# Side-chain requirements of a minibinder against PRELI domain-containing protein 2

The target is PRELI domain-containing protein 2, with the sequence: MGVTVDVHQVFQYPFEQVVACFLRKYPNPMDKNVISVKTVEEKKDESTGLIYRKRIAICQNVVPEILRKVSILKVPDIQLEEESWLSLQKRNMAIRSHCLTWTQYASMREESVFRESVENPNWTEFIQTGRISITGAGFLNCILETFASTFLRQGAQKGIRIMEMLLKEQCGSPLVE

The starting design is a 63-residue minibinder: DDVDDIPFDDEEDEEFSEYVEIIKAGFRRLARKFLRGEFTEDDLREAFAYTLGIIMLKRLSGR

Here is the predicted structure of the unmutated complex.
Amino acid sequence: MGVTVDVHQVFQYPFEQVVACFLRKYPNPMDKNVISVKTVEEKKDESTGLIYRKRIAICQNVVPEILRKVSILKVPDIQLEEESWLSLQKRNMAIRSHCLTWTQYASMREESVFRESVENPNWTEFIQTGRISITGAGFLNCILETFASTFLRQGAQKGIRIMEMLLKEQCGSPLVE
Amino acid sequence: DDVDDIPFDDEEDEEFSEYVEIIKAGFRRLARKFLRGEFTEDDLREAFAYTLGIIMLKRLSGR
Repeated sequence: MGVTVDVHQVFQYPFEQVVACFLRKYPNPMDKNVISVKTVEEKKDESTGLIYRKRIAICQNVVPEILRKVSILKVPDIQLEEESWLSLQKRNMAIRSHCLTWTQYASMREESVFRESVENPNWTEFIQTGRISITGAGFLNCILETFASTFLRQGAQKGIRIMEMLLKEQCGSPLVE
Repeated sequence: DDVDDIPFDDEEDEEFSEYVEIIKAGFRRLARKFLRGEFTEDDLREAFAYTLGIIMLKRLSGR
């Protein structure tokens, strides 16, 4: 069945500044669990200026060694795929990501959009939707999905706070006009 | 017998330390069940949820 998490934020900074700050923040994994992030595809449409990028993040398998005797849990790493479509001309960026590992047992996917705010062209709207589904039937799957969604929400909310902090430090006071 | 040997980093981010400790405790419980020969398909689903939890907590916060 699955659980959906939605997050919405307005950054009081222009689209170009928000996106530049976001892209500088990634792919710079400070987390020891992220082994590498590789751009595996990048395309630029010269007529529209649209930039498509696909990246693969290779993360440490966090399952304890003793449990890796269970063959399904014995994977060398956990892989995340991220696709992005950036249009500076339209002041819009879409991001779609999902986990590539253990997809027959669990699904995690996320869609994010940065776009110029309708209320103020000097502001940027951020919208993120995540969905988690764990296979099986019954009450346990719902509990596990709800548990996992808590971490999706917490990570997203912290990501927003980090962005606000970086924007203030790198771009100055928010624009209120 | 490496129940206490959890393969993800020391918590450098104090904000998430509580959530990381919940997941570590869960993995230790699953490891004990495995050692007792009591590991089930439902325990496998728990392991997936804990793994997803760490990934989401750390990947999104580092984004």

The site is largely hydrophobic. Target Val62, Pro64, Ile66, Leu67 and Leu73 line one side, a helix bearing Phe147, Phe151 and Leu152 lines another, and strands contribute Ile78, Met108 and Ile132. Charged target residues include Asp31, Glu110, Lys158 and Arg161. The binder meets this surface with an acidic N-terminal loop and two helices, the second of which reaches the strands.

All structures and outcomes described here are computed, and none rests on measurement. Each design is made from, and compared with, the best one so far, called the template.

## Design 1: D42L

D42L, in the binder's second helix, leaves the modelled interface essentially unchanged. Aspartate and leucine both lie against target Leu140. Although leucine is the closer chemical match, the pairing brings no evident benefit, and the starting design remains the template.

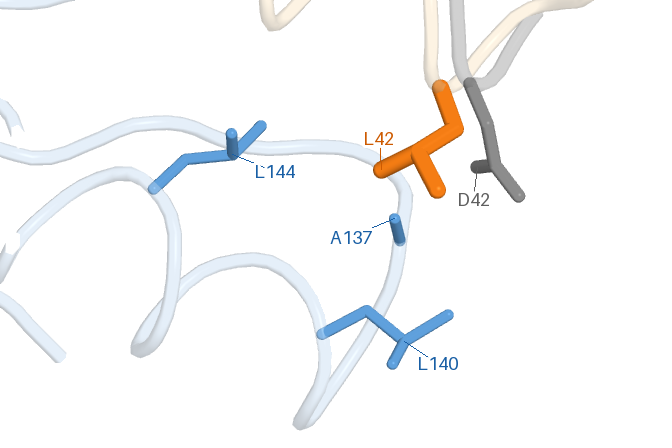
D42L near target Ala137, Leu140 and Leu144, with the old side chain in gray, the new one in orange and target residues in blue. Only one of the repeated predictions is pictured each time, with dashes for its possible hydrogen bonds; the description keeps to bonds found in a majority of the models.

## Design 2: L57Y

With L57Y, also in the second helix, the modelled interface improves. Leucine touches target Phe151, whereas tyrosine extends along the same target helix to Gln154 and Gly155. A ring with a polar tip plausibly suits this partly aromatic, partly polar surface. Binder Phe16 also gains contact with target Phe151. L57Y is carried forward.

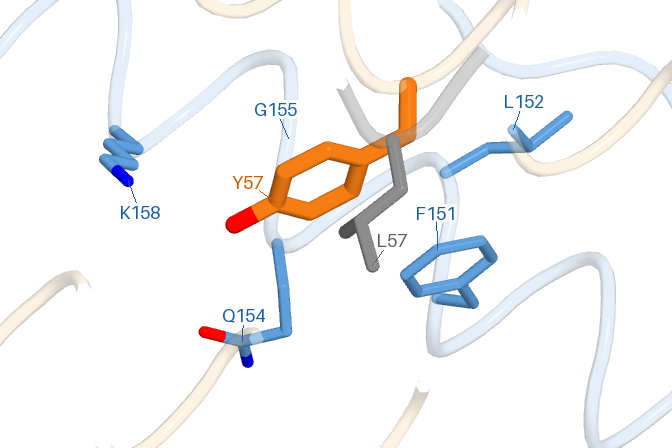
L57Y beside target Phe151, Gln154 and Gly155.

## Design 3: Y19H and M56Q

Combining Y19H in the first helix with M56Q in the second is expected to give a far weaker binder. In the template, Tyr19 rests on target Phe147, Thr150, Phe151 and Gln154, while Met56 nestles among target residues including Met108, Ile132 and Leu152. The variant cannot be placed reliably on the target. Both mutations add polarity at hydrophobic contacts, but this design alone cannot separate their effects. Neither is kept.

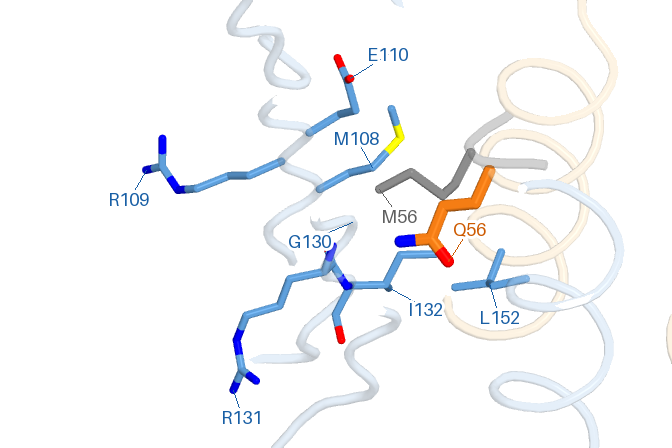
M56Q, laid onto the template's pose, with target Met108, Ile132 and Leu152.

## Design 4: M56Q

When M56Q is made alone, the modelled interface again deteriorates severely, and no dependable binding geometry emerges. Glutamine is about as long as methionine, so the likely problem is an amide deprived of water among target Met108, Ile132 and Leu152. This mutation suffices for a loss like the previous one, leaving the effect of Y19H unknown. The template retains Met56.

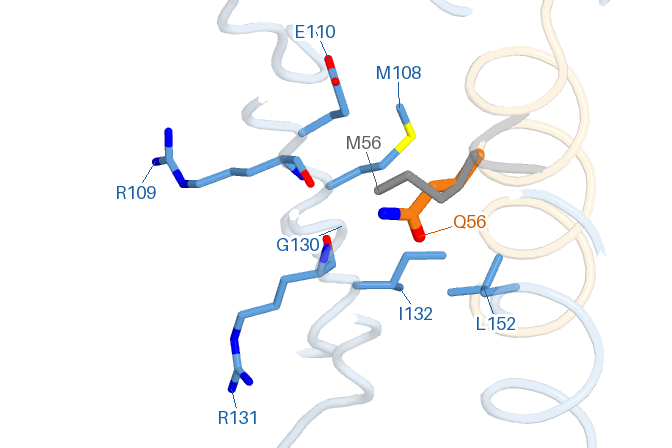
M56Q, overlaid on the template's pose, near target Met108, Glu110, Gly130 and Ile132.

## Design 5: K58I and G62Q

K58I in the second helix and G62Q in the tail together make little difference to the modelled interface. Binder Lys58 forms a salt bridge with target Asp31 and a hydrogen bond with Asn33, whereas isoleucine merely touches them. The new glutamine settles against target Tyr26, which glycine only grazes. Binder Arg59 loses its bridge to target Glu110 as binder Arg63 gains one to Glu82. Gains and losses may cancel, and neither mutation is adopted.

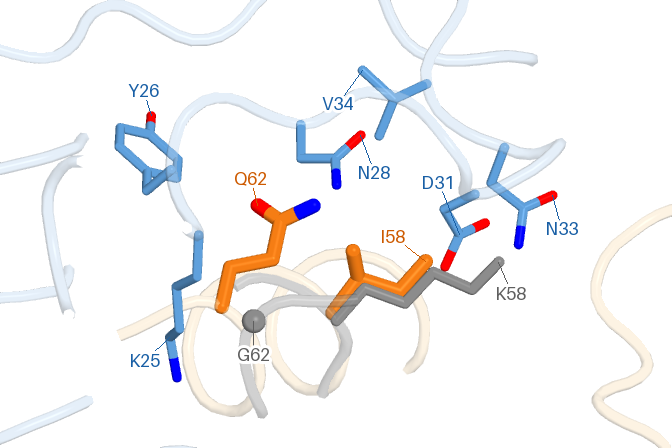
G62Q and K58I with target Tyr26, Asp31 and Asn33.

## Design 6: F16Q and Y57K

The design carrying F16Q in the N-terminal loop and Y57K in the second helix is expected to be a much weaker binder. Both original rings contact target Phe151, and without them the prediction finds no convincing arrangement of the complex. Lost aromatic packing, a charge placed beside Phe151, or both could be responsible. The template stands.

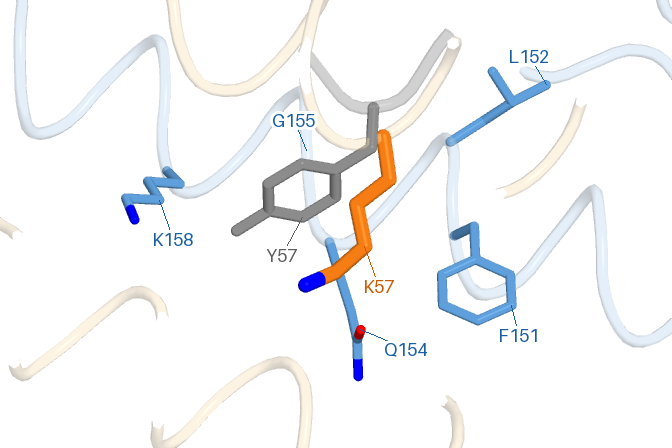
Y57K beside target Phe151, Gln154, Gly155 and Lys158.

## Design 7: D9Q

The loop mutation D9Q has no appreciable effect on predicted binding. Aspartate has no lasting partner in the template, while glutamine donates hydrogen bonds to the backbone of target Met30 and Asp31. Such bonds may do little more than replace those made with water. The mutation is not retained.

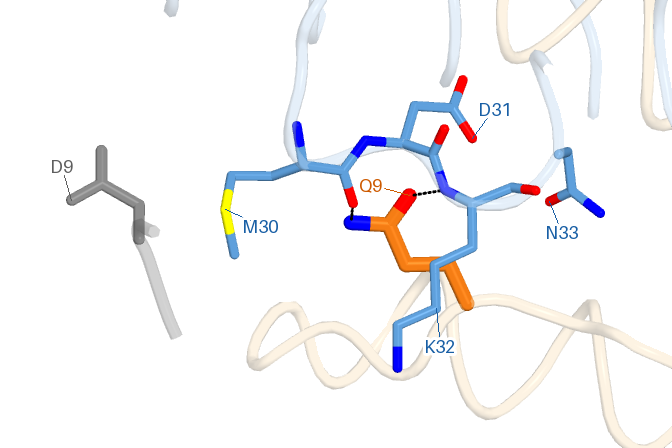
D9Q near target Met30, Asp31 and Lys32, with the old binder laid onto the new pose.

## Design 8: I6L

After I6L, earlier in the same loop, the modelled interface is much as before. Leucine reaches target Pro64, where the template's isoleucine makes no consistent contact, but binder Phe34 loses touch with target Leu67. Exchanging these isomers seems only to redistribute packing, and Ile6 stays.

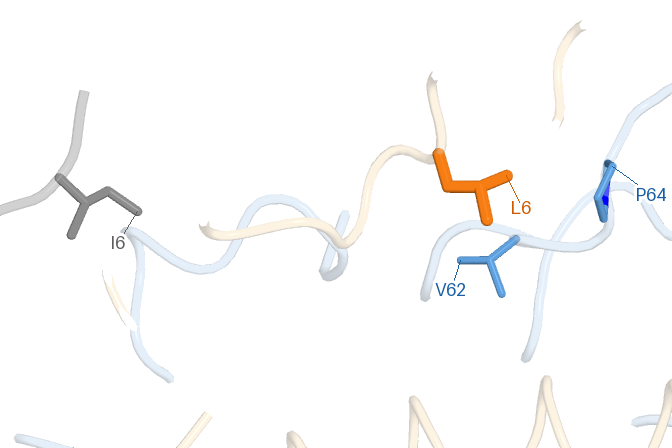
I6L near target Val62 and Pro64, with the old binder superposed on the new pose.

## Design 9: Y57W

Y57W makes the modelled interface deteriorate sharply. Tyrosine fits against target Phe151, Gln154 and Gly155, but tryptophan holds no stable contact. The binder shifts, and its Phe16, Tyr19 and Phe34 part from target Phe151, Thr150 and Leu67, respectively. The larger ring system is probably too bulky to lie against the target helix. Tyr57 is kept.

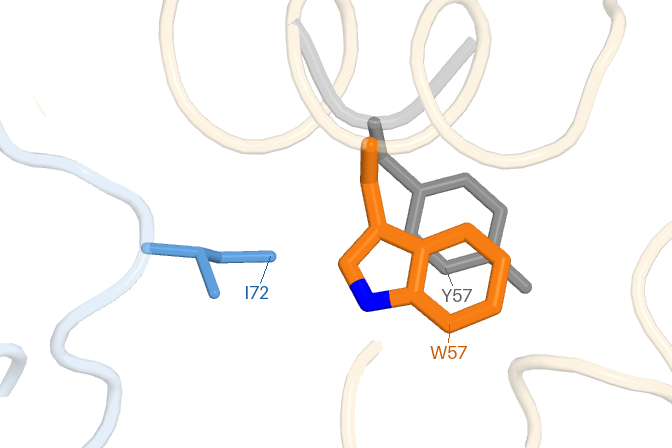
Y57W and target Ile72, with the old binder laid onto the new pose.

## Design 10: R59L

R59L, late in the second helix, is expected to bind about as well as the template. Arginine forms salt bridges with target Glu82 and Glu110 and a hydrogen bond with Ser97, while leucine simply rests against Ser97 and Glu110. Binder Arg63 takes over the bridge to Glu82 and leaves the like-charged target Lys158, which may compensate. The template keeps Arg59.

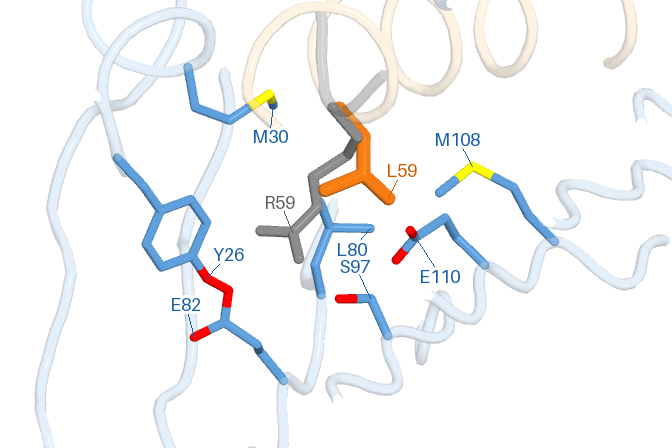
R59L among target Leu80, Glu82, Ser97 and Glu110.

## Design 11: G53I

G53I, midway along the second helix, is expected to yield a stronger binder. Glycine scarcely reaches the target, whereas isoleucine presses against target Ala148 and Phe151. It probably fills a hydrophobic gap, and replacing glycine may also steady the helix. Binder Ile23 loses contact with target Phe151, as does Tyr57 with target Gln154. G53I joins L57Y in the template.

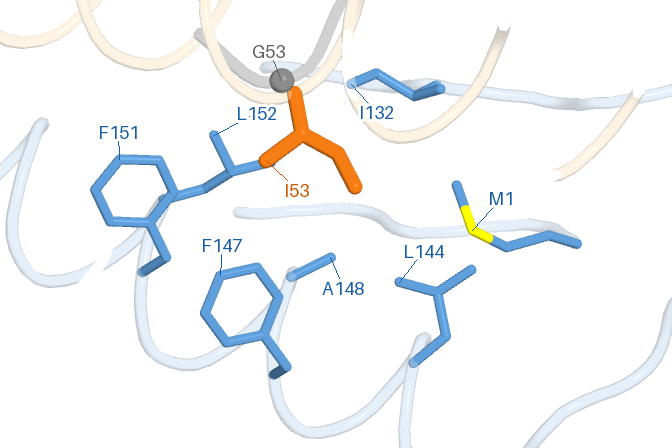
G53I facing target Ile132, Ala148, Phe151 and Leu152.

## Design 12: L35F

The modelled interface neither improves nor deteriorates noticeably with L35F, in the first helix. Both side chains lean on target Ile66, and the ring finds no further partner, so its extra surface appears to go unused. Leu35 remains.

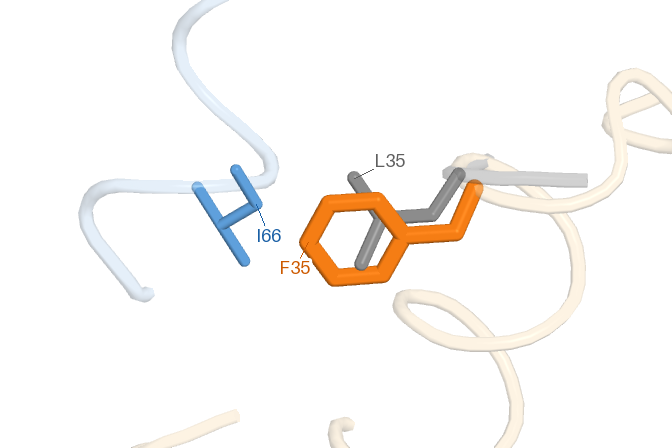
L35F next to target Ile66.

## Design 13: Y57S

Y57S leaves predicted binding about level with the template. Serine gives up tyrosine's contact with target Gly155, but touches Phe151 and Leu152 and hydrogen-bonds to the Phe151 backbone. Binder Ile23 also returns to Phe151. A ring at position 57 is thus dispensable here, perhaps because the hydrogen bond compensates and binder Ile53 now covers Phe151. Tyrosine is carried forward.

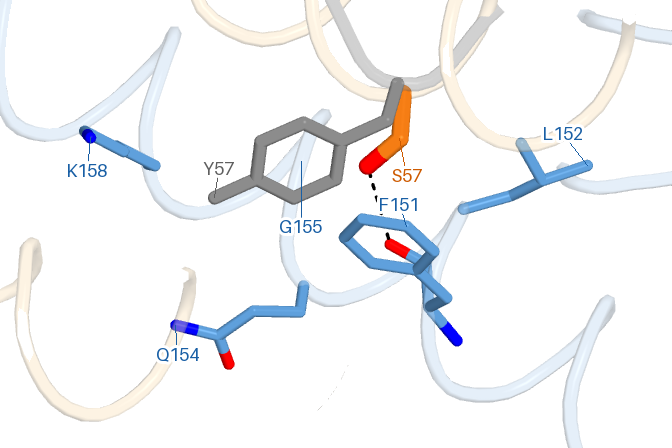
Y57S beside target Phe151, Leu152 and Gly155.

## Design 14: F16Y and L52E

A far weaker binder is expected from F16Y in the loop together with L52E in the second helix. Binder Leu52 sits on target Met108 and Ile132, whereas glutamate lies by Val75 and Pro76 and hydrogen-bonds to Tyr105. Binder Tyr16 fails to keep phenylalanine's contact with target Phe151. The cost of burying a carboxylate against hydrophobic strands is a likely cause, although neither mutation is tested alone. Both are discarded.

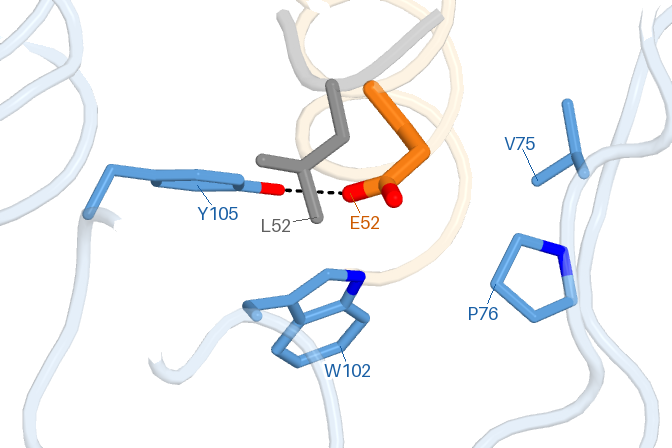
L52E near target Val75, Pro76 and Tyr105, with the old binder laid onto the new pose.

## Design 15: V20F and F48I

With V20F in the first helix and F48I in the second, the modelled interface improves. Binder Val20 has no persistent contact, while the longer phenylalanine reaches target Phe151. Binder Ile48 keeps its predecessor's contacts with target Leu73, Trp102 and Tyr105 but gives up Ile72. Elsewhere, binder Glu15 gains a salt bridge with target Arg161. The added aromatic packing may explain the gain, but the credit belongs to the pair, and both enter the template.

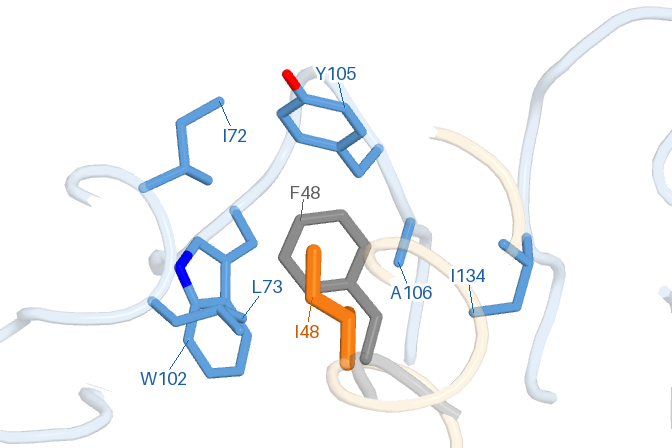
F48I among target Ile72, Leu73, Trp102 and Tyr105.

## Design 16: E11D and S61A

E11D in the loop and S61A at the end of the second helix produce a comparable modelled interface. Aspartate forms a salt bridge with target Lys32, where glutamate has no regular partner, and alanine preserves serine's contacts with target Gly155 and Lys158. The serine hydroxyl appears unnecessary, and the bridge may be too exposed to matter. Neither mutation is kept.

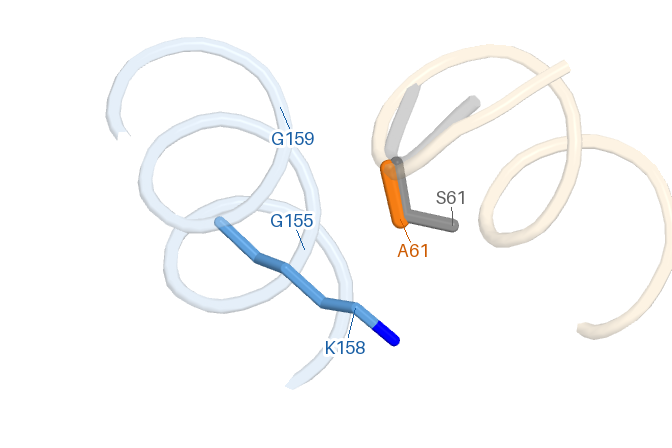
S61A beside target Gly155, Lys158 and Gly159.

## Design 17: F16A

The F16A design is expected to be about as strong a binder as the template. The loop phenylalanine spans target Phe151, Gln154, Gly155 and Lys158, while alanine retains only Phe151. Binder Tyr19 gains a hydrogen bond to Gln154 and, together with Phe20, may make up for the missing ring. Phe16 stays in the template.

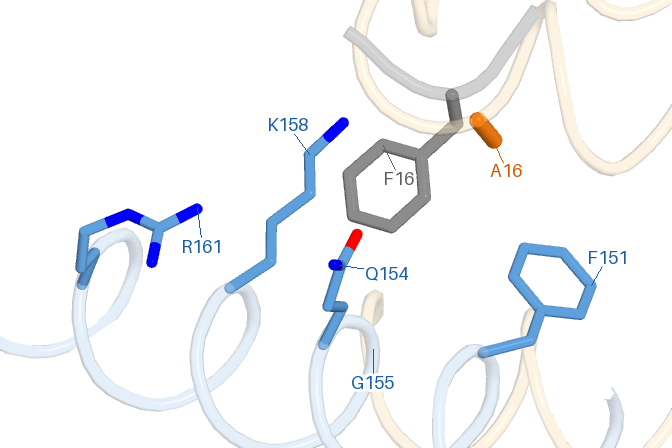
F16A with target Phe151, Gln154, Gly155 and Lys158.

## Design 18: D10F

D10F, in the N-terminal loop, improves the modelled interface. Aspartate makes no sustained contact, whereas phenylalanine lies on target Val62, a nonpolar surface that plausibly suits a ring better than a charge. The loop also rearranges: binder Phe8 moves from target Val62 to Pro64, binder Pro7 leaves Val63 and Pro64, and binder Glu15 gains a salt bridge with target Lys158. This design becomes the template.

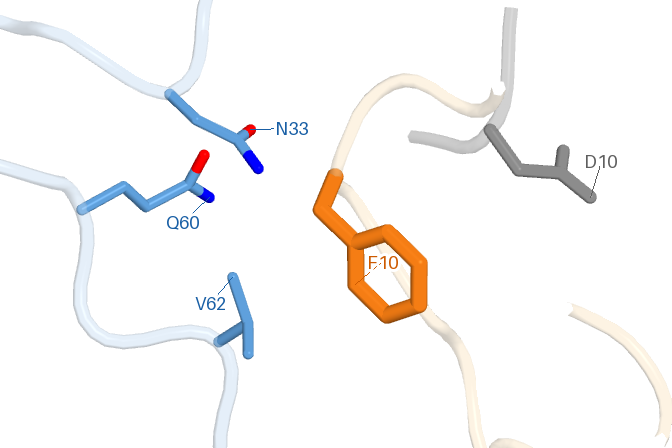
D10F near target Asn33, Gln60 and Val62, with the old binder superposed on the new pose.

## Design 19: E11Q

E11Q, at the next loop position, leaves the modelled interface about the same. Glutamate already touches target Lys32. Glutamine keeps that contact and adds hydrogen bonds to the backbone of target Met30 and Lys32, while its own backbone bonds to Asn33. As with D9Q, extra polar contacts to this target loop bring no clear advantage, and Glu11 is retained.

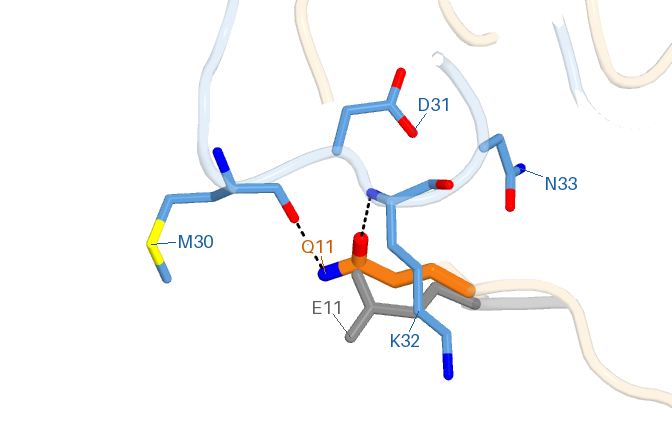
E11Q beside target Met30, Asp31, Lys32 and Asn33.

## The combination of D10F, V20F, F48I, G53I and L57Y

Design 18 is the best overall and is expected to be a far stronger binder than the starting design. Its sequence is: DDVDDIPFDFEEDEEFSEYFEIIKAGFRRLARKFLRGEFTEDDLREAIAYTLIIIMYKRLSGR

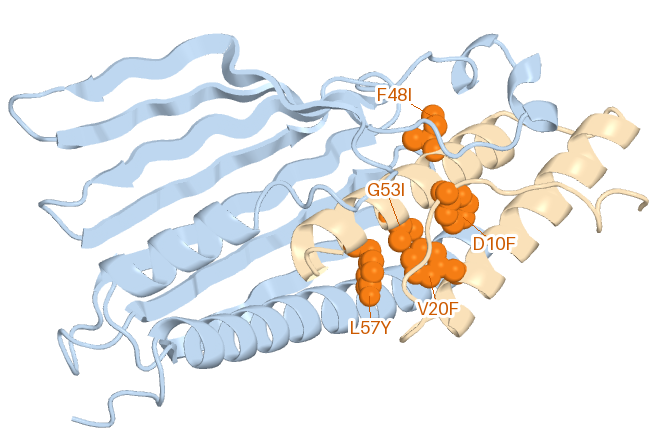
The final complex, with the target in pale blue, the binder in pale orange and side chains that differ from the start as orange spheres.

The predictions favor a hydrophobic face on the binder's second helix, with Ile48 against target Leu73 and Trp102, Leu52 and Met56 against target Met108, and Ile53 against target Ala148 and Phe151. They also favor aromatic side chains at binder position 10, on target Val62, and probably at 20, which joins Tyr19 on target Phe151. Binder position 57 prefers tyrosine to leucine, although serine serves as well once Ile53 is present. Binder Asp13, Glu15, Lys58 and Arg59 complement nearby target charges, but added polar contacts at positions 9 and 11 offer little.

The changes to avoid, according to the predictions, are a polar replacement for Met56 and the bulk of tryptophan at position 57. Paired mutations also caution, less certainly, against a charge at position 52 or 57.